Design review: a minibinder against an Escallonia rubra LRR protein

The starting design is a 64-residue minibinder with two helices. It lays its first helix across strands and loops near the C-terminal end of the target sequence, supported by its N-terminal loop and second helix. The target is the disease resistance R13L4/SHOC-2-like LRR domain-containing protein from Escallonia rubra, possibly just one domain of it. All structures and outcomes here are computed predictions for the interface, not measurements.

Starting design: MEMPKFKNKEDLDDYFDQRFKFWTEAYKKMVLNAKDEEDAKEIKKEFEEMKEENKKKHEEYRKQ

Target: MACRANEEGEEHAHMESAVQRRIHGTYLHCAITGNLSPDVWSLESLETLDLSENRLVGMLSAVLSNMKNLRELVLDDNSFSGSIQSTIGHLKELKELYVHANSFSHNLLEELGNLQNLQSLDLRVNLFSGNFPSSLGNLTSLLYFDASQNRFTGPVFPEIGNLMVLRTIDLSWNSLSGSLPATIGKLRGLRY

The predicted pose of the binder on its target:
């Protein structure tokens, strides 16, 4: 197993236990395996947590709600599983949530709509299912929404018309049904 | 927007077909929601640009 820190000067201080991040929101790219220590989710000063391209497993901890300054959470390319729990909605400062290429499952919960500063939501290549919650229409800062390659069902939610600044969307490769809601016609910034 | 990994040309064709159908429907609803004739003309121009871009990207990826 190879592990490389991306933060000079702190590489060796953070390799002896569960993945740890500097207060300044740096990230660690290495082949870390297993469950992430709950203590990582308690680093309340972090603004950026990037654990992408590791071999992490397990579920997001409910202690995650303590990361009140978090603006960017990147978990891409791991083996995280389970649902994105309601406590995600406590991250009021969150602007970017990237969970591409994991094993996340179950439906999205209504509390995801509490992330009113969220600008980027990347759920691509997971096992998410069920219908989109109507509360996603509360994400009025959202610019980028990729939910492709999941198991989402049902129609696209009509509240999508509330996402007035949305620029890009990809809902391909799901099990969605019905025609697009007429409200999508309000989204004049939306670009192919 | 990151492109999917395609297992074969059937998957690639399906991806671009699904995107074409989605955006065709989206643009038609935008035309219906247009505030005036000038707005509708602009939306229709964007629709033609989308069709060309989708076709171009589809052909580009098919050659790989």
């Amino acid at each position: 197993m190879a592990c490389r820190a991306n933060e000079e000067g702190e590489e060796h201080a953070h390799m002896e236990s569960a993945v740890q991040r500097r207060i300044h929101g740096t990230y660690l790219h290495c082949a870390i395996t297993g469950n992430l220590s709950p203590d990582v989710w308690s680093l309340e000063s972090l603004e950026t947590l990037d654990l992408s391209e590791n071999r992490l497993v397990g579920m997001l901890s409910a202690v995650l709600s303590n990361m009140k300054n978090l603006r960017e959470l990147v978990l891409d390319d791991n083996s995280f599983s389970g649902s994105i729990q309601s406590t995600i909605g406590h991250l009021k400062e969150l602007k970017e949530l990237y969970v591409h290429a994991n094993s996340f499952s179950h439906n999205l919960l209504e509390e995801l709509g509490n992330l009113q500063n969220l600008q980027s939501l990347d759920l691509r290549v997971n096992l998410f299912s069920g219908n989109f919650p109507s509360s996603l229409g509360n994400l009025t800062s959202l610019l980028y929404f990729d939910a492709s390659q999941n198991r989402f069902t049902g129609p696209v939610f009509p509240e999508i018309g509330n996402l007035m600044v949305l620029r890009t969307i990809d809902l391909s490769w799901n099990s969605l049904s019905g025609s697009l809601p007429a409200t999508i016609g309000k989204l004049r910034g939306l670009r192919y | 927007m990151e492109m999917p990994k395609f297992k074969n040309k059937e998957d690639l064709d399906d991806y671009f077909d699904q995107r074409f159908k989605f955006w065709t429907e989206a643009y038609k609803k935008m035309v219906l929601n247009a505030k005036d004739e000038e707005d509708a003309k602009e939306i229709k121009k964007e629709f033609e640009e989308m069709k060309e871009e989708n076709k171009k990207k589809h052909e580009e990826y098919r050659k790989q």

The binder's Pro4, Phe6, Asp11 and Tyr15 gather around target Trp173. Along the first helix, Phe22 and Trp23 cover a hydrophobic patch around target Ile169, while Glu25 and Lys29 hydrogen-bond to the backbone of target Leu180. The second helix reaches target Arg188 and Tyr192. All substitutions are in the binder, and residues numbered 100 or above belong to the target. Each variant is compared with the reference, the best design so far.

The first variant has leucine in place of Pro4, histidine in place of Trp23 and phenylalanine in place of Lys29. Predicted affinity is lower. Leu4 leaves target Trp173, and the smaller, more polar His23 keeps Tyr192 but loses Ile169, Leu190 and Arg191. Phe29 still lies against Leu180 but cannot supply lysine's hydrogen bond. Any of these losses could contribute.

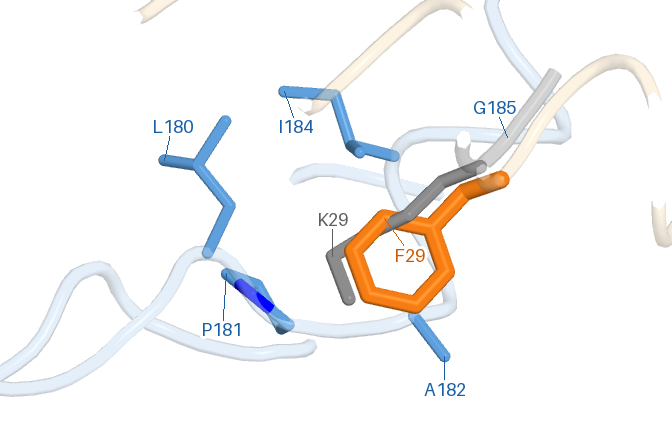
Phenylalanine (orange) in place of Lys29 (gray), with target Leu180, Ala182 and Ile184 in blue. Each close-up shows one of several predicted models, with close polar atoms joined by dashes; the text goes by what most predictions agree on, which may be fewer bonds.

Arginine in place of Glu25, with leucine in place of Glu53, is expected to reduce affinity greatly. No reliable binding arrangement emerges. Glu25 probably accepts its hydrogen bond from the backbone amide of target Leu180, a role arginine cannot fill, though the change beside Tyr192 may also matter.

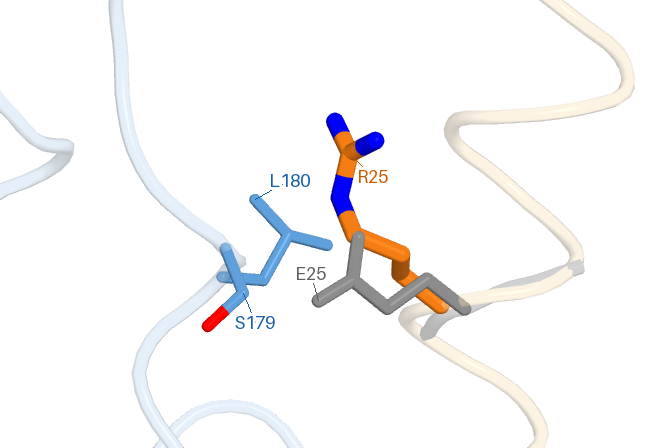
Arginine in place of Glu25, overlaid on the reference pose beside target Ser179 and Leu180.

With tryptophan in place of Glu25 and leucine in place of Ala26, predicted affinity is much lower. The binder's placement is uncertain. The carboxylate that bonds to target Leu180 is gone, and leucine may crowd a spot where alanine only grazes Leu180 and Ile184.

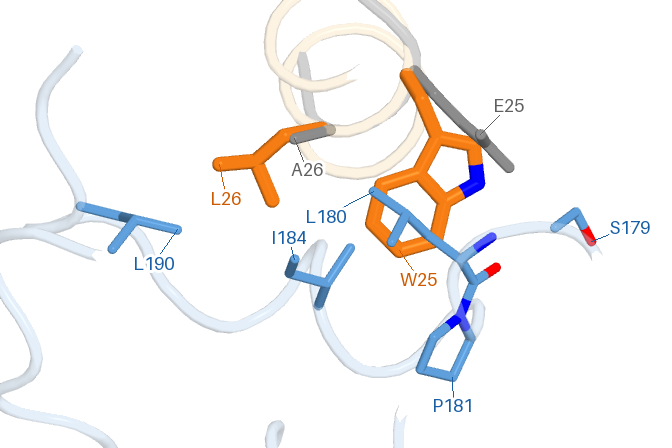
Tryptophan in place of Glu25 and leucine in place of Ala26, overlaid on the reference pose near target Ser179, Leu180 and Ile184.

Lysine in place of Tyr15 and methionine in place of Lys29 are expected to reduce affinity. Lys15 still meets target Trp173 but lacks tyrosine's hydrogen bond to Asp170 and its contact with Ser172. Met29 keeps Ala182 and Ile184 while letting go of Leu180 and Pro181, so both sites plausibly share the cost.

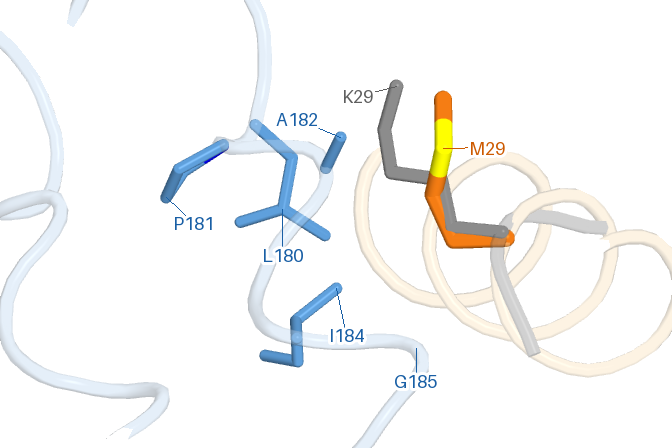
Methionine in place of Lys29, near target Leu180, Ala182 and Ile184.

Serine in place of Glu2, paired with proline in place of Glu25, gives far lower predicted affinity. The complex cannot be modelled with confidence. Serine cannot reproduce the salt bridge to target Arg124, while proline removes the group that bonds to Leu180 and probably distorts the first helix.

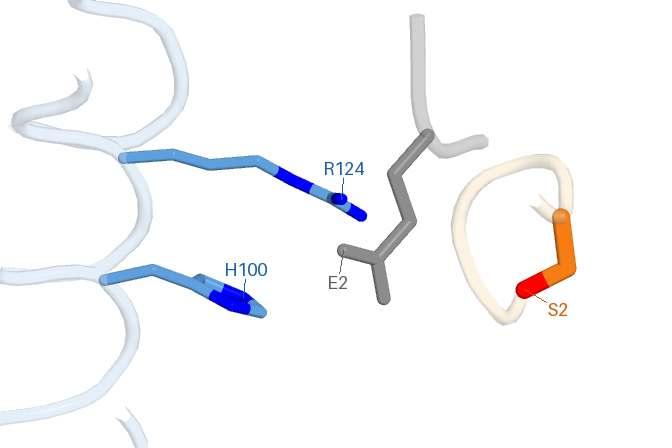
Serine in place of Glu2, overlaid on the reference pose near target His100 and Arg124.

The next variant carries isoleucine in place of Pro4, glutamate in place of Arg19 and arginine in place of Phe22, and its predicted affinity is much lower. It finds no dependable position on the target. A likely explanation is that Glu19 turns a salt bridge with target Asp170 into repulsion, while Arg22 brings charge into the hydrophobic patch of Ile169, Leu180 and Ile184.

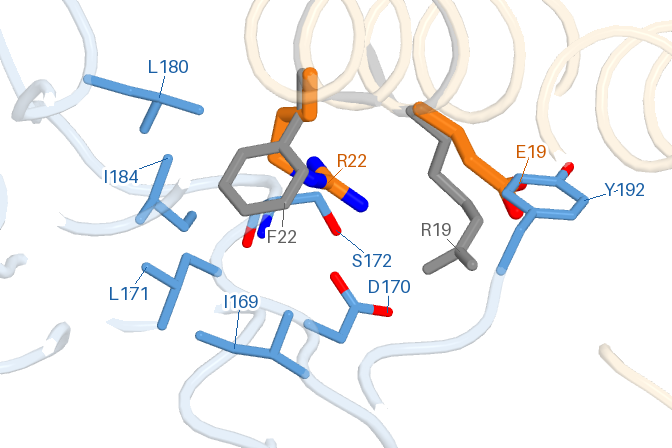
Arginine in place of Phe22 and glutamate in place of Arg19, overlaid on the reference pose near target Ile169, Asp170 and Leu180.

Histidine in place of Asp11 and leucine in place of Lys29 are expected to enhance affinity. His11 rests against target Trp173, as aspartate does. Leu29 gives up the backbone hydrogen bond but stays against Leu180, Ala182 and Ile184, and the binder's Met30 gains contact with Arg188. Leucine may suit this nonpolar surface better than a charged lysine, although its effect cannot be separated from histidine's. This variant becomes the reference.

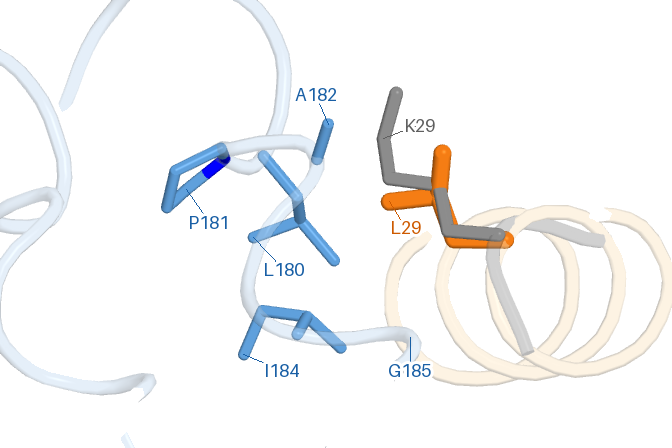
Leucine in place of Lys29, near target Leu180, Ala182 and Ile184.

Leucine in place of His11 and isoleucine in place of Met50 leave predicted affinity about the same. Leu11 keeps the contact with target Trp173. Ile50 withdraws from Tyr192, but the binder's Met1 and Met3 now reach that ring, perhaps compensating. Neither substitution is kept.

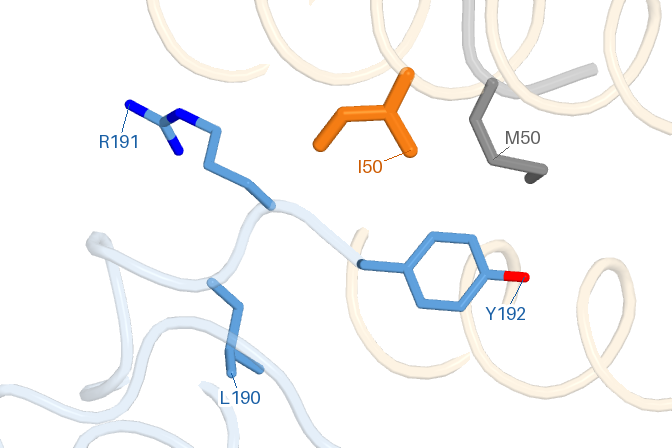
Isoleucine in place of Met50, near target Leu190, Arg191 and Tyr192.

With tyrosine in place of Glu25 and isoleucine in place of Tyr27, predicted affinity is far lower. Tyr25 still lies against target Ser179 and Leu180, but the backbone hydrogen bond is missing, which suggests that filling the space is not enough. Ile27 loses a marginal contact with Tyr192, and the binder's Met1 and Trp23 slip off Ile169, so the cause may be shared.

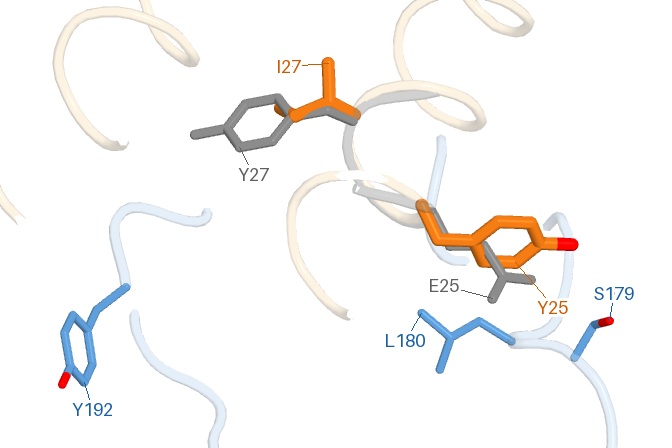
Tyrosine in place of Glu25 and isoleucine in place of Tyr27, with target Ser179, Leu180 and Tyr192.

Phenylalanine in place of Met50, aspartate in place of Glu53 and leucine in place of Lys57 give higher predicted affinity. Phe50 keeps the contact with target Tyr192, Asp53 adds a hydrogen bond to it, and the binder's Tyr27 closes in as well. Position 57 stays off the interface. A better fit around Tyr192 may outweigh the loss of its hydrogen bond with binder Asn54, and of the salt bridge from binder Arg19 to Asp170. All three substitutions pass into the reference.

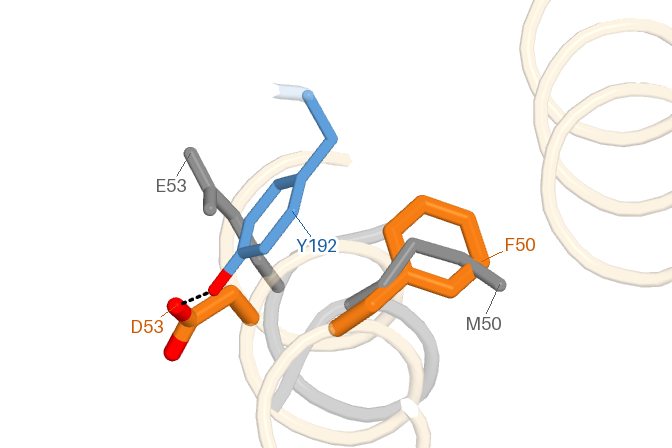
Aspartate in place of Glu53 and phenylalanine in place of Met50, beside target Tyr192.

Histidine in place of Trp23 and glutamate in place of Asp53 are expected to reduce affinity sharply. Tryptophan spans target Ile169, Leu190, Arg191 and Tyr192, whereas histidine merely brushes Ile169 and Arg191. Glu53 touches Tyr192 without hydrogen-bonding to it. Both His23 variants lose ground, suggesting that this site favors the larger ring.

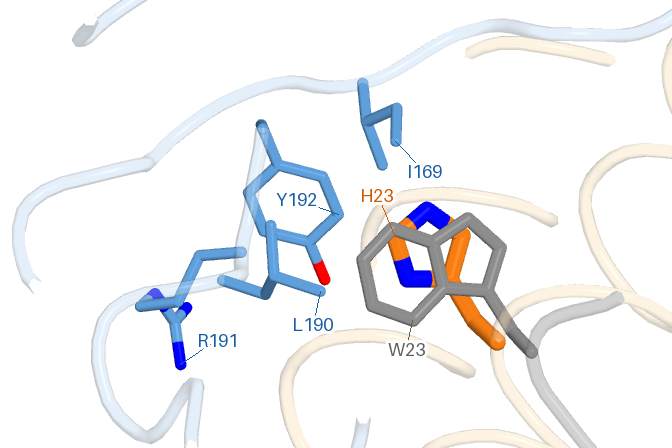
Histidine in place of Trp23, near target Ile169, Leu190, Arg191 and Tyr192.

For proline in place of Glu2 with asparagine in place of Leu29, predicted affinity is lower. Pro2 touches target Arg124 but forfeits the salt bridge and backbone hydrogen bond. Asn29 trades Leu180 for Ile184, and its polar amide is probably a poorer match for that surface.

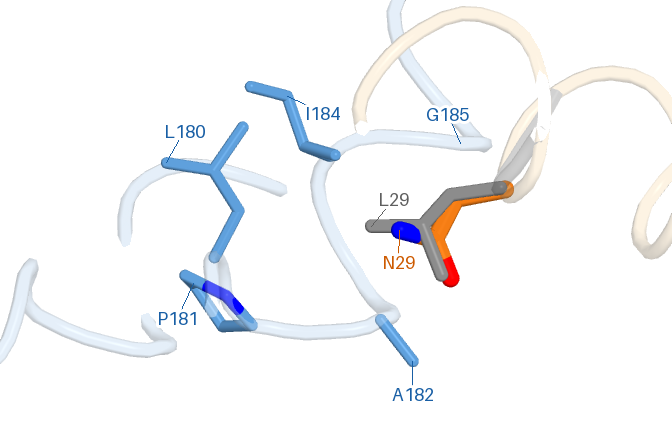
Asparagine in place of Leu29, near target Leu180, Ala182 and Ile184.

Glutamine in place of Arg19, phenylalanine in place of Tyr27 and lysine in place of Glu52 are together expected to enhance affinity. In the reference, Arg19 only skims target Tyr192, whereas Gln19 hydrogen-bonds to Asp170. Phe27 preserves the packing against Tyr192, and position 52 has no lasting target contact either way. The new bond is a plausible contributor, though it is not tested alone. The reference takes on all three.

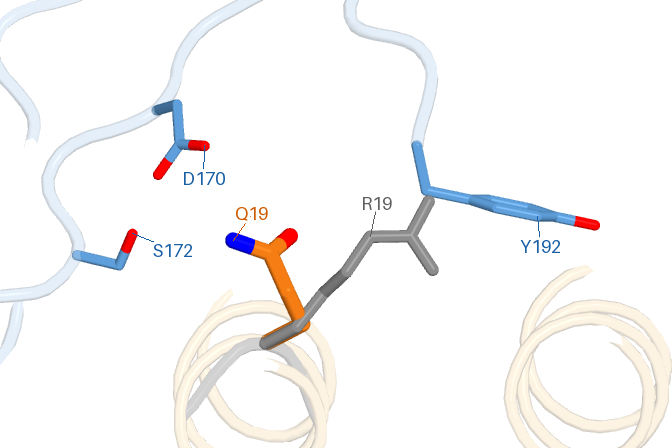
Glutamine in place of Arg19, near target Asp170, Ser172 and Tyr192.

With methionine in place of Glu2, tryptophan in place of Asp39 and tyrosine in place of Asp53, predicted affinity is lower. Position 2 hardly reaches target Arg124 before or after. The likelier costs are Asp39's salt bridge to Arg188 and Asp53's hydrogen bond to Tyr192, neither of which the aromatic replacements retain.

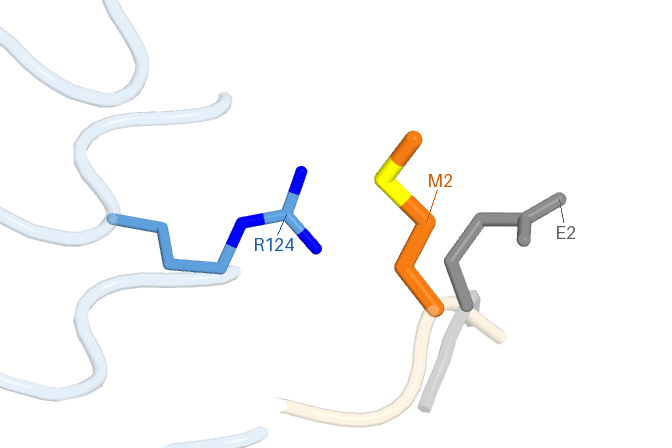
Methionine in place of Glu2, beside target Arg124.

Tyrosine in place of Phe22, proline in place of Glu25 and arginine in place of Ala26 are expected to reduce affinity greatly. The prediction offers no trustworthy pose. Proline again removes the partner for target Leu180 and may bend the helix, while the other substitutions add a hydroxyl and a bulky charged group beside hydrophobic target residues.

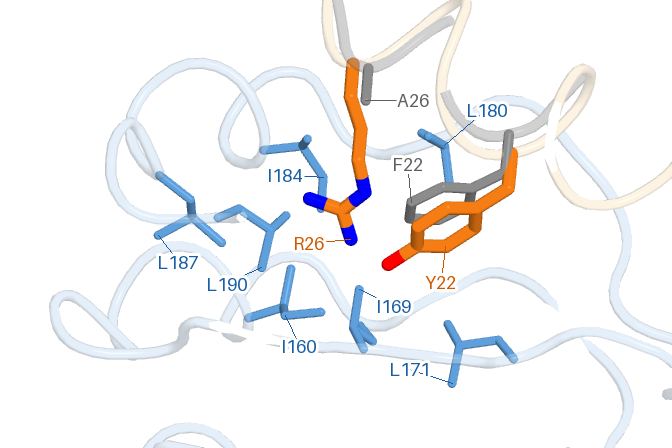
Tyrosine in place of Phe22 and arginine in place of Ala26, overlaid on the reference pose near target Ile169, Leu180 and Ile184.

With tyrosine in place of Phe47, phenylalanine in place of Asn54 and glutamate in place of Tyr61, predicted affinity is essentially unchanged. None of these positions holds a steady contact with the target in either design, and the reference stands.

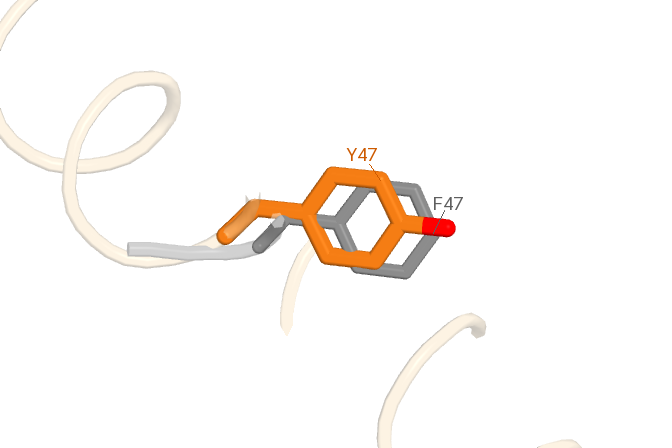
Tyrosine in place of Phe47, with no target residue close enough to draw.

Glutamate in place of both Lys5 and Leu32, plus lysine in place of Gln64, leaves predicted affinity roughly level. Old and new side chains alike make no sustained contact with the target, and the substitutions are not carried forward.

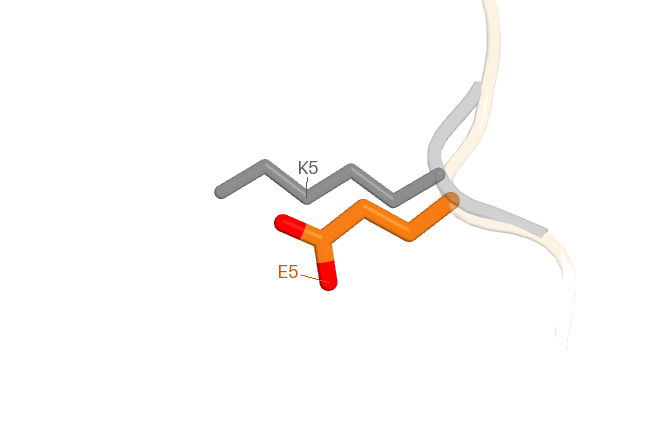
Glutamate in place of Lys5, with no target residue near enough to show.

Phenylalanine in place of Pro4 and leucine in place of Glu25 give much lower predicted affinity. The binder has no well-defined placement. Leucine's side chain cannot hydrogen-bond to target Leu180, and replacing proline may disturb the loop that lies against Trp173.

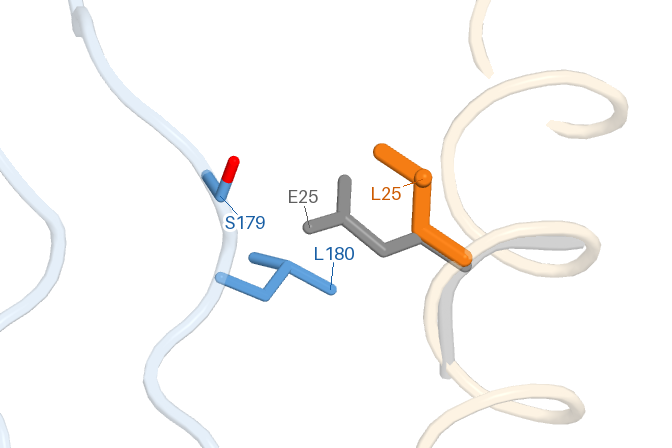
Leucine in place of Glu25, overlaid on the reference pose beside target Ser179 and Leu180.

The best design overall carries His11, Gln19, Phe27, Leu29, Phe50, Lys52, Asp53 and Leu57. Its predicted affinity is far higher than that of the starting design, and its interface is modelled with confidence.

Final design: MEMPKFKNKEHLDDYFDQQFKFWTEAFKLMVLNAKDEEDAKEIKKEFEEFKKDNKKLHEEYRKQ

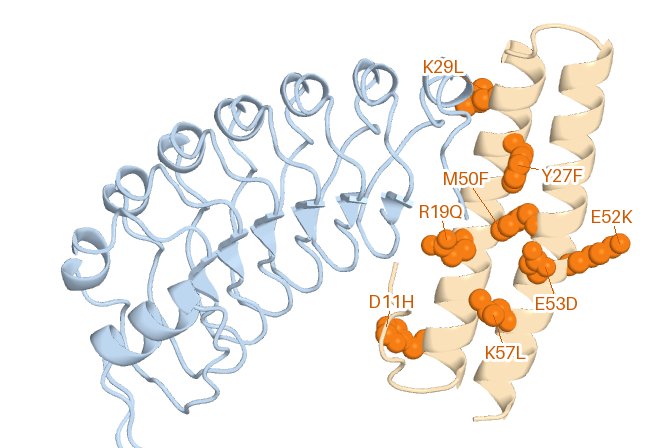
The whole final complex, with the target pale blue, the binder pale orange and the side chains that differ from the start as orange spheres.

The predictions favor a first helix that combines hydrophobic packing with well-placed hydrogen bonds, though every substitution comes with others and single-position preferences remain inferences. The clearest pattern is glutamate at binder position 25, bonded to the backbone of target Leu180: every variant replacing it has far lower predicted affinity. Nearby, the models favor Phe22 and Trp23 over the patch formed by target Ile169, Leu180 and Leu190, a small residue at 26, and leucine at 29. Tyr15 and Gln19 supply hydrogen bonds to target Asp170, while Pro4, Phe6 and a fairly tolerant position 11 surround Trp173.

Target Tyr192 appears best served by aromatic residues at binder positions 27 and 50 with a hydrogen-bonding aspartate at 53, and target Arg188 by aspartate at 39. Variants that change only positions off the interface make little predicted difference. The predictions argue against proline within the first helix, polar or charged groups at 22, bulk at 26, a smaller ring at 23, and trading the bonded carboxylates for larger aromatic side chains.